User: Which surface of the MazG nucleotide pyrophosphohydrolase domain protein does this minibinder cover?

Target: MMTRNEFAYKAHENAKEKGFWQERLSNEHCLMLVITEIAEVIEADRKNERANLIGFETGVKNAFQGIVRDDWFVIIFRNIKGSLEDEMADIAIHLADLAGALGIDFDKMNLCKYHRAFDKFTFTENAFALTKGLSRSNISIERRILFGLDYVFNWAESMNIDLWFFIEQKMKYNALRPVLHGKKY

Starting binder: GEKDKKLIKELIKIVKKNEGNQTDVVDEIKEILSKDEIEELANLLEVLGDHPDSVNDYADDDEDEKVVLEDIALLADDYVRLLREELKKQ

Structure prediction before any mutation:
Amino acid sequence: MMTRNEFAYKAHENAKEKGFWQERLSNEHCLMLVITEIAEVIEADRKNERANLIGFETGVKNAFQGIVRDDWFVIIFRNIKGSLEDEMADIAIHLADLAGALGIDFDKMNLCKYHRAFDKFTFTENAFALTKGLSRSNISIERRILFGLDYVFNWAESMNIDLWFFIEQKMKYNALRPVLHGKKY
Amino acid sequence: GEKDKKLIKELIKIVKKNEGNQTDVVDEIKEILSKDEIEELANLLEVLGDHPDSVNDYADDDEDEKVVLEDIALLADDYVRLLREELKKQ
Repeated sequence: MMTRNEFAYKAHENAKEKGFWQERLSNEHCLMLVITEIAEVIEADRKNERANLIGFETGVKNAFQGIVRDDWFVIIFRNIKGSLEDEMADIAIHLADLAGALGIDFDKMNLCKYHRAFDKFTFTENAFALTKGLSRSNISIERRILFGLDYVFNWAESMNIDLWFFIEQKMKYNALRPVLHGKKY
Repeated sequence: GEKDKKLIKELIKIVKKNEGNQTDVVDEIKEILSKDEIEELANLLEVLGDHPDSVNDYADDDEDEKVVLEDIALLADDYVRLLREELKKQ
């Protein structure tokens, strides 16, 4: 599996290839985009939108000549796109991208593996706690990014979501998208 | 004060022992601290969450303690809520 440093590197290289870092971006800009992804997780949950893994796996098995080509991957990714799992993967990818942009070396940090008691809070309360932790301007940006990454992986684990699987699929999908993913920023 | 510092030091020890697992931390706090100490700890954590710079008042010159306290401060609201809920169960 990827290390935190490898993930940050890949996420940031992907973002640069798609034109996202052509201008100087503030930490506040990047963290607000993470917050928009947190909001998307909540919207997906409100609509009961979960990834259709059976549909995705069936699509992989039905690949022409056993090869999942790019155009077929885009089609079968619709089974995942916009799901709660996909949006959680986006949180991680955005945080990793920012970590890469800042040159964070996670191997030089004291890493905590704090596991929040997610079952003692509602889903929206869990999302709000992540938003609050990322917004604490009097905690270093490096500590906030590490917090956010550990948080979203532990949160996904609490829901029996294999977040690495969804990160890998989302990064593959993002590599096929147009510059800026067809957006303004 | 000195009493506050002792409570924070105990919390740091419990958090490190349990590798930051909130359920295990709260469970151990219940076993080790009195009801009055739990209430006082919740009040201290509320202040720490509002004023994270106060970390330096409790961590002395120990960088490991400072890191642990910063991580606690990120989730201070969680601990305040969890501890106060435990007090209500009595």

Model: It covers a loop running from Asn110 to Ala117 and a neighbouring, partly helical surface from Lys120 to Phe147, where charged and hydrophobic side chains mix. The binder's fifth helix supplies most of the contacts. Residues numbered up to 90 here are the binder's, and those from 110 onward are the target's. All structures and outcomes are computed predictions, untested by experiment.

User: What happens with phenylalanine in place of Leu75?

Model: The candidate ranks about level with the parent, meaning the best design so far, so the swap is not kept. On the fifth helix, the ring retains leucine's contact with Phe147 and adds Tyr114. That gain may be offset, since Gly20 loses its backbone hydrogen bond to His115 and Leu74 leaves Ile139.

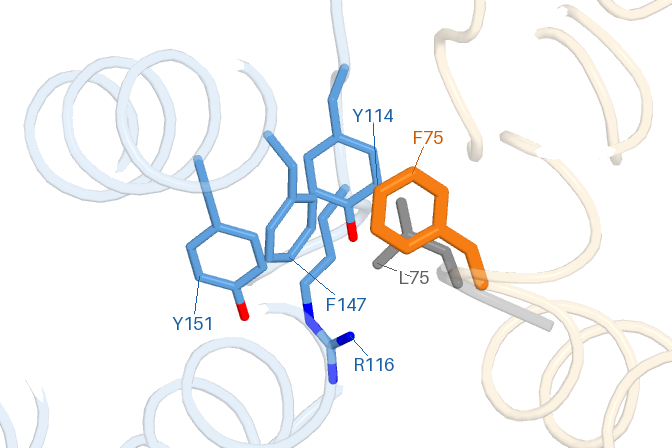
Phenylalanine (orange) in place of Leu75 (gray), with target residues including Tyr114 and Phe147 in blue. Here and below, any dashes link polar atoms that lie close in one sampled model; only those that persist from model to model count as bonds in the text.

User: And phenylalanine in place of Leu74?

Model: This ranks higher and becomes the parent. Leucine lies against Gly133, Ile139 and Phe147, while the ring also reaches Arg136, Arg143 and Arg144. Its broad face probably fills this arginine-lined hydrophobic site better. Elsewhere, Pro52 meets Ile139, and Glu70 forms a salt bridge with Arg143.

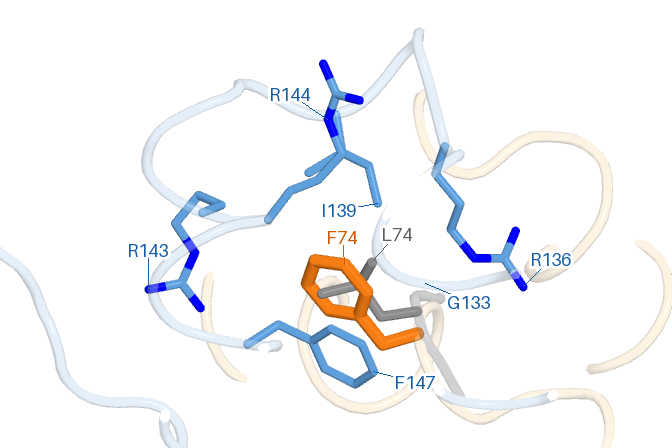
Phenylalanine in place of Leu74, with target Gly133, Arg136, Ile139, Arg143, Arg144 and Phe147.

User: What about tyrosine in place of Gln22, on the second helix?

Model: It ranks lower. Glutamine pairs its backbone with that of His115 and hydrogen bonds to Ala117. Tyrosine still bonds to both, but without the backbone pairing, while Pro52 loses Ile139 and Val67 loses Asn110. The bulkier ring may shift how the binder sits.

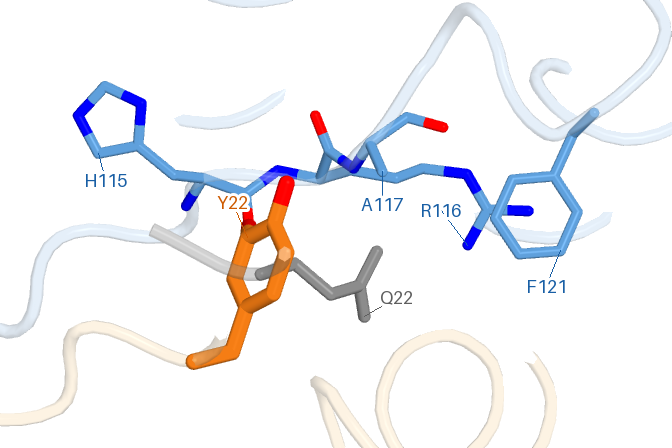
Tyrosine in place of Gln22, with target His115, Arg116 and Ala117.

User: How does threonine in place of Gly20 fare?

Model: Lower than the parent. This loop glycine only grazes Lys113 and His115, whereas threonine hydrogen bonds to His115 through its backbone. Glu70 also gains Ile139, but Asn21 loses His115 and Leu82 loses Phe121, which may outweigh the new bonds.

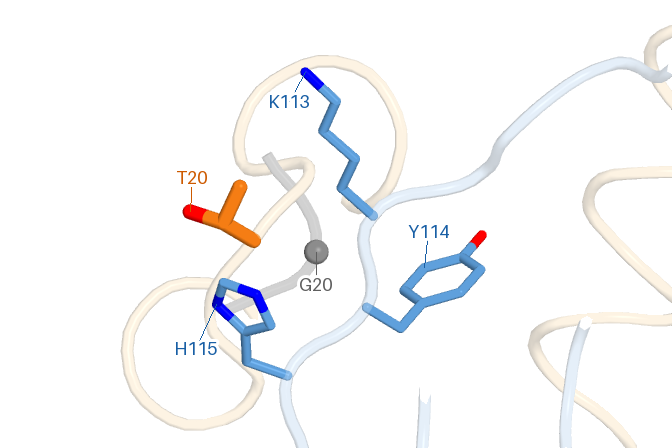
Threonine in place of Gly20, with target Lys113, Tyr114 and His115.

User: Glutamine in place of Asp77?

Model: That candidate ranks lower. Aspartate on the fifth helix makes a salt bridge with Lys132, which neutral glutamine hardly contacts. Losing the charge pair is the likely cost, though Asn21 and Val67 also lose contacts.

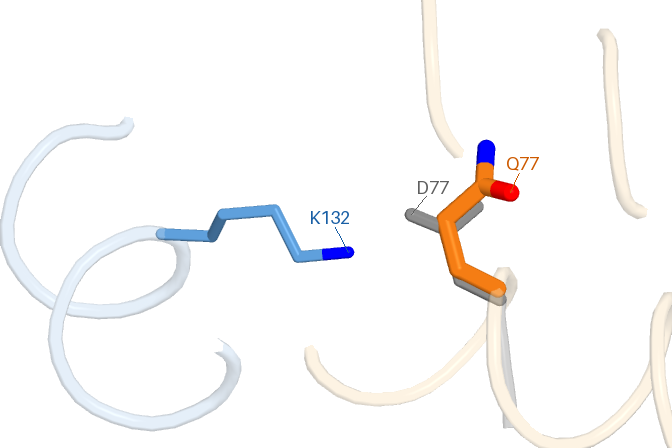
Glutamine in place of Asp77, with target Lys132.

User: What does asparagine in place of Arg81 do?

Model: It lowers the ranking. One helical turn beyond Asp77, arginine rests against Phe121 and pairs with Glu125. Short, neutral asparagine holds no consistent contact with the target.

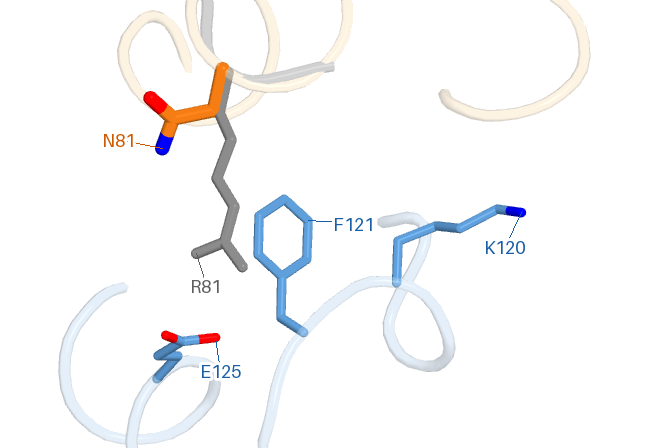
Asparagine in place of Arg81, with target Lys120, Phe121 and Glu125.

User: And leucine in place of Gly20?

Model: The ranking hardly moves, so glycine stays. Leucine lies against Tyr114, where glycine only skims the target loop, but the added hydrophobic contact brings no evident benefit.

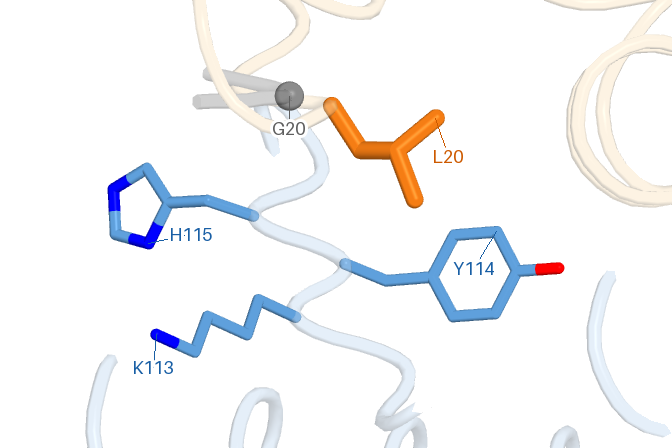
Leucine in place of Gly20, with target Lys113, Tyr114 and His115.

User: Lysine in place of Gly20?

Model: This one ranks lower. Like glycine, lysine only brushes Lys113 and His115. Glu19 gains a contact with Lys113, while Asn21 loses His115. Threonine costs that same Asn21 contact and leucine does not, so it may matter in this parent.

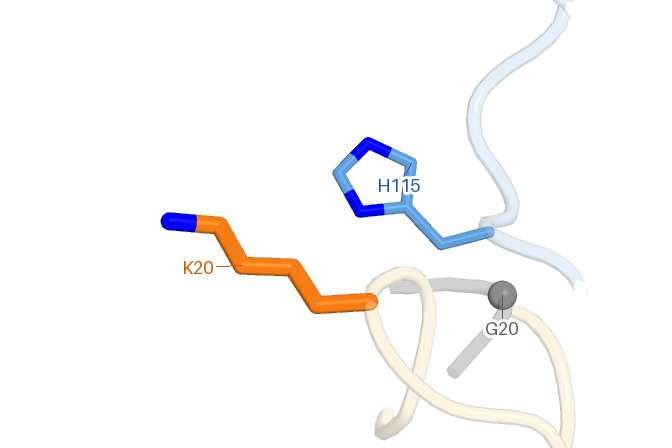
Lysine in place of Gly20, with target His115 and the old binder overlaid on the new pose.

User: How about leucine in place of Arg81?

Model: It ranks lower than the parent. Leucine preserves the contact with Phe121 but cannot form the salt bridge to Glu125. Together with the asparagine result, this suggests that the position needs charge as well as packing.

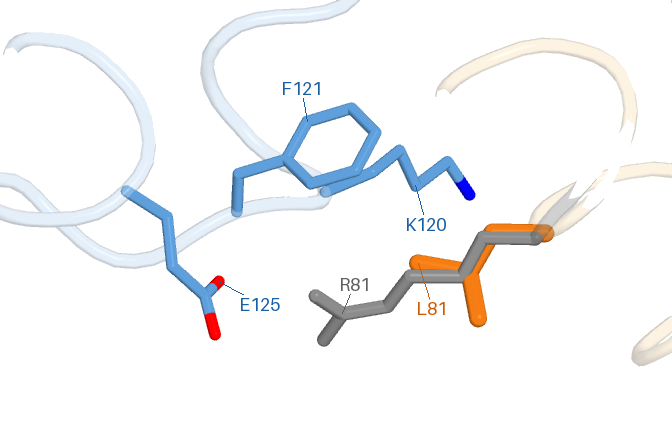
Leucine in place of Arg81, with target Lys120, Phe121 and Glu125.

User: What comes of arginine in place of Phe74?

Model: The candidate ranks far lower. Its placement on the target is too uncertain for contacts to be read. Plausibly, the swap both removes the ring's packing and brings a positive charge close to Arg136, Arg143 and Arg144.

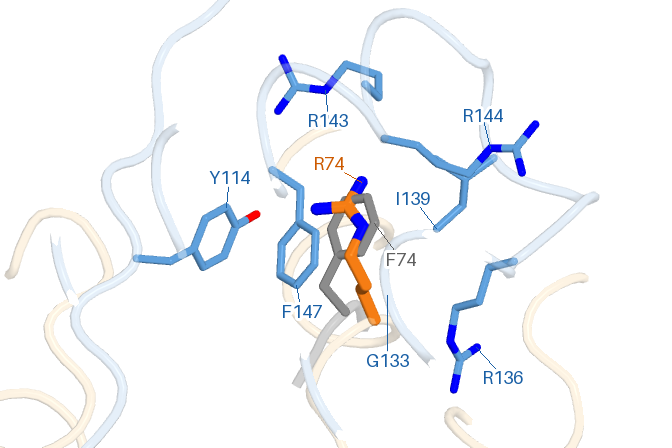
Arginine in place of Phe74, with target residues including Arg136, Arg143, Arg144 and Phe147.

User: Serine in place of Val67?

Model: It is roughly a tie, and the parent stays. Valine, early in the fifth helix, rests on Asn110, while the smaller serine only grazes Asn110 and Arg143. That packing appears dispensable.

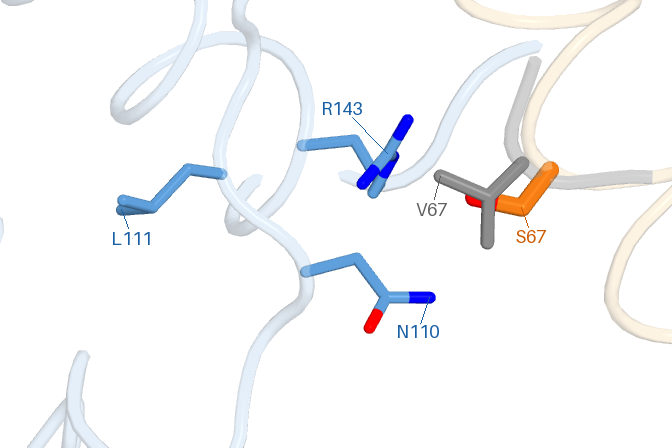
Serine in place of Val67, with target Asn110, Leu111 and Arg143.

User: And glycine in place of Pro52, on the fourth helix?

Model: There is no real change in rank, so proline remains. Its ring sits against Asn138 and Ile139, whereas glycine scarcely reaches Asn138, suggesting that these contacts contribute little.

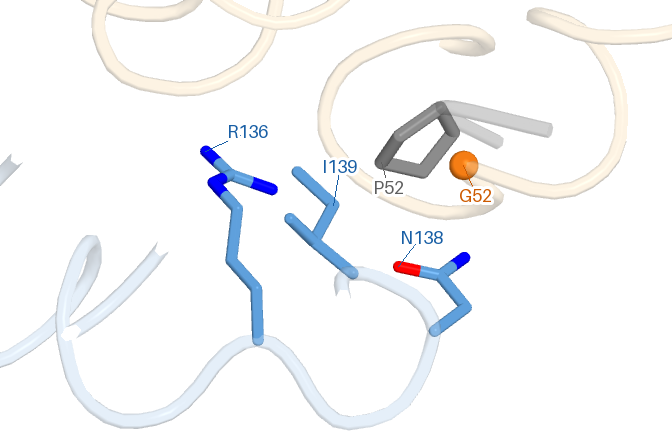
Glycine in place of Pro52, with target Arg136, Asn138 and Ile139.

User: What about phenylalanine in place of Thr23?

Model: That ranks lower. Threonine, on the second helix, only brushes Ala117. The ring reaches Lys120, but Leu82 loses its own contact with that lysine, possibly a poor trade.

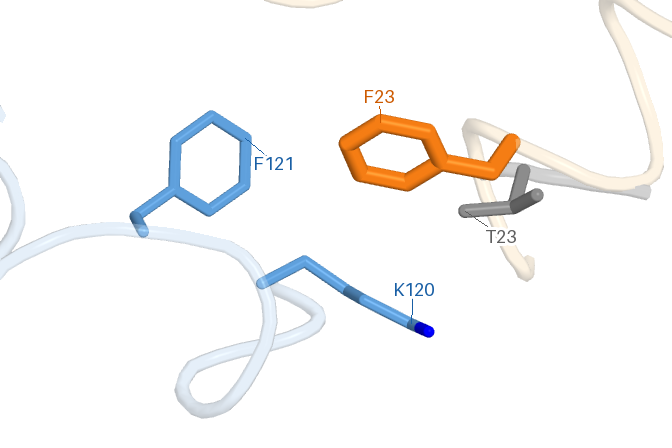
Phenylalanine in place of Thr23, with target Lys120 and Phe121 and the old binder overlaid on the new pose.

User: Glycine in place of Leu75?

Model: This ranks far higher and becomes the parent, carrying Phe74 with it. In the outgoing parent, leucine lies against Tyr114 and Arg116, while glycine merely grazes Tyr114. Other residues gain contacts: Gln22 with His115, Asp71 with Lys113 and Phe74 with Cys112. Meanwhile Asn21 loses His115, Pro52 loses Ile139 and Glu70 loses its salt bridge.

Glycine usually destabilizes a helix, but removing the side chain may let the target loop settle closer. Size alone is not the explanation, since the larger phenylalanine costs nothing here in the starting design.

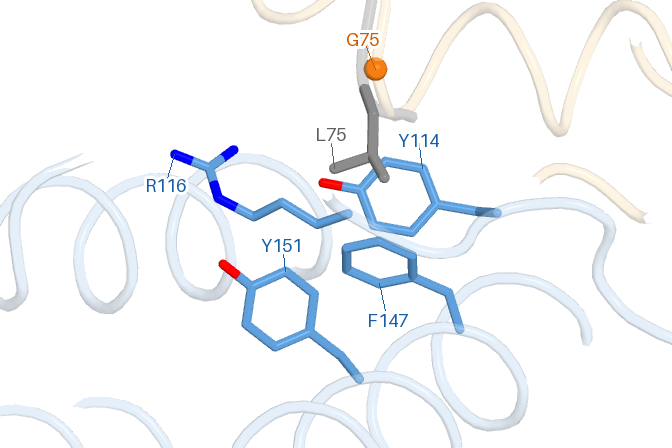
Glycine in place of Leu75, with target Tyr114, Arg116, Phe147 and Tyr151.

User: How does phenylalanine in place of Thr23 fare on this parent?

Model: It ranks far lower. The ring presses against Ala117 and Lys120, where threonine only skims Ala117. The contacts do not explain so large a drop, and because Leu82 keeps Lys120 here, that trade cannot account for both results.

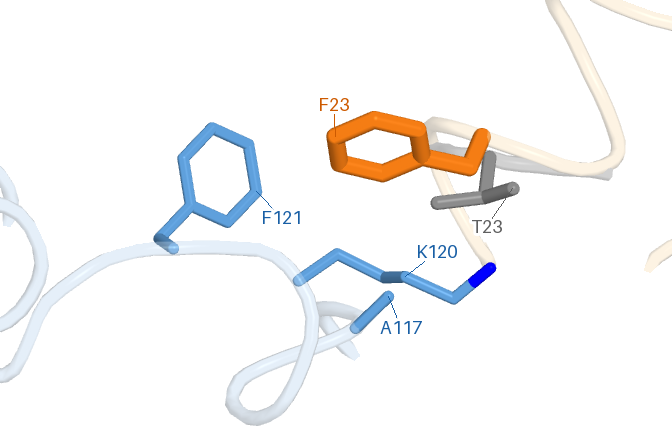
Phenylalanine in place of Thr23, with target Ala117, Lys120 and Phe121 and the old binder overlaid on the new pose.

User: Alanine in place of Glu19?

Model: The rank is essentially unchanged, and glutamate stays. Either residue in this loop has only glancing contact with Lys113 and Tyr114, so the charge seems to matter little. Glu70 gains Ile139 without apparent benefit.

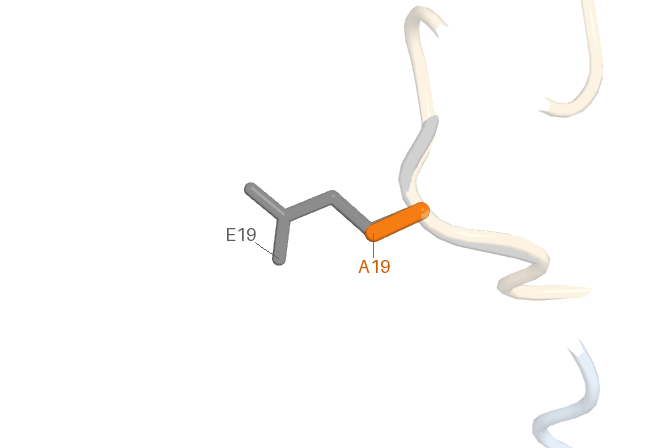
Alanine in place of Glu19, with no target residue near enough to be drawn.

User: And glutamine in place of Asp71?

Model: The candidate ranks far lower. From the fifth helix, aspartate contacts Cys112 and Lys113, hydrogen bonds to the Lys113 backbone and pairs with Arg143. Glutamine holds only Cys112, bonding to its backbone. Val67, Val68 and Glu70 gain contacts, but Gln22 no longer packs against His115, nor Phe74 against Cys112. The short acid appears suited to gripping the target's loop and helix at once.

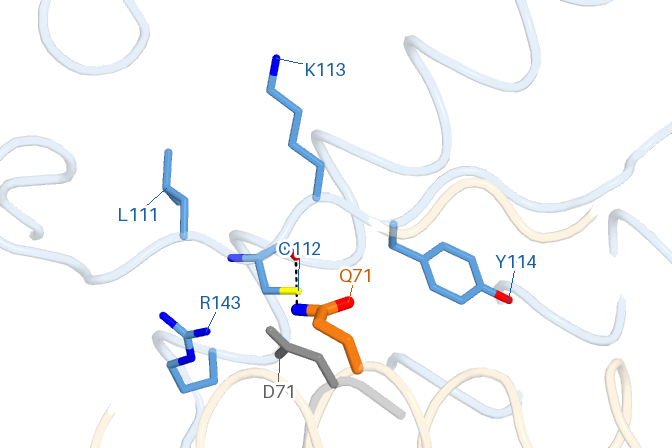
Glutamine in place of Asp71, with target residues including Cys112, Lys113 and Arg143.

User: Which design is best overall?

Model: The one with phenylalanine in place of Leu74 and glycine in place of Leu75. It ranks far higher than the start, and its interface is predicted with confidence.

Final binder: GEKDKKLIKELIKIVKKNEGNQTDVVDEIKEILSKDEIEELANLLEVLGDHPDSVNDYADDDEDEKVVLEDIAFGADDYVRLLREELKKQ

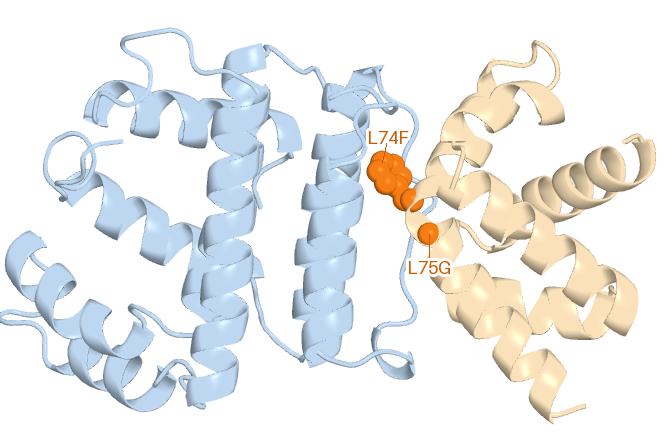
The final complex, with the target pale blue, the binder pale orange and the changed side chains as orange spheres.

User: What does this target want from a binder?

Model: The predictions favor a helix with an aromatic ring at position 74, against Ile139, Phe147 and the surrounding arginines, and glycine beside it at 75. They also favor matched charges along that helix: Asp71 for Arg143, Asp77 for Lys132 and Arg81 for Glu125. Gln22 holds the target loop through hydrogen bonds to its backbone. Asp78 pairs with Arg116 and Leu82 covers Lys120 and Phe121, though no swap tests either.

The predictions disfavor arginine at 74, neutral replacements at 71, 77 or 81, aromatic bulk at 22 or 23, and threonine or lysine at 20. Positions 19, 52 and 67 tolerate the smaller residues tried. An added contact tends to help little when it disturbs those already in place.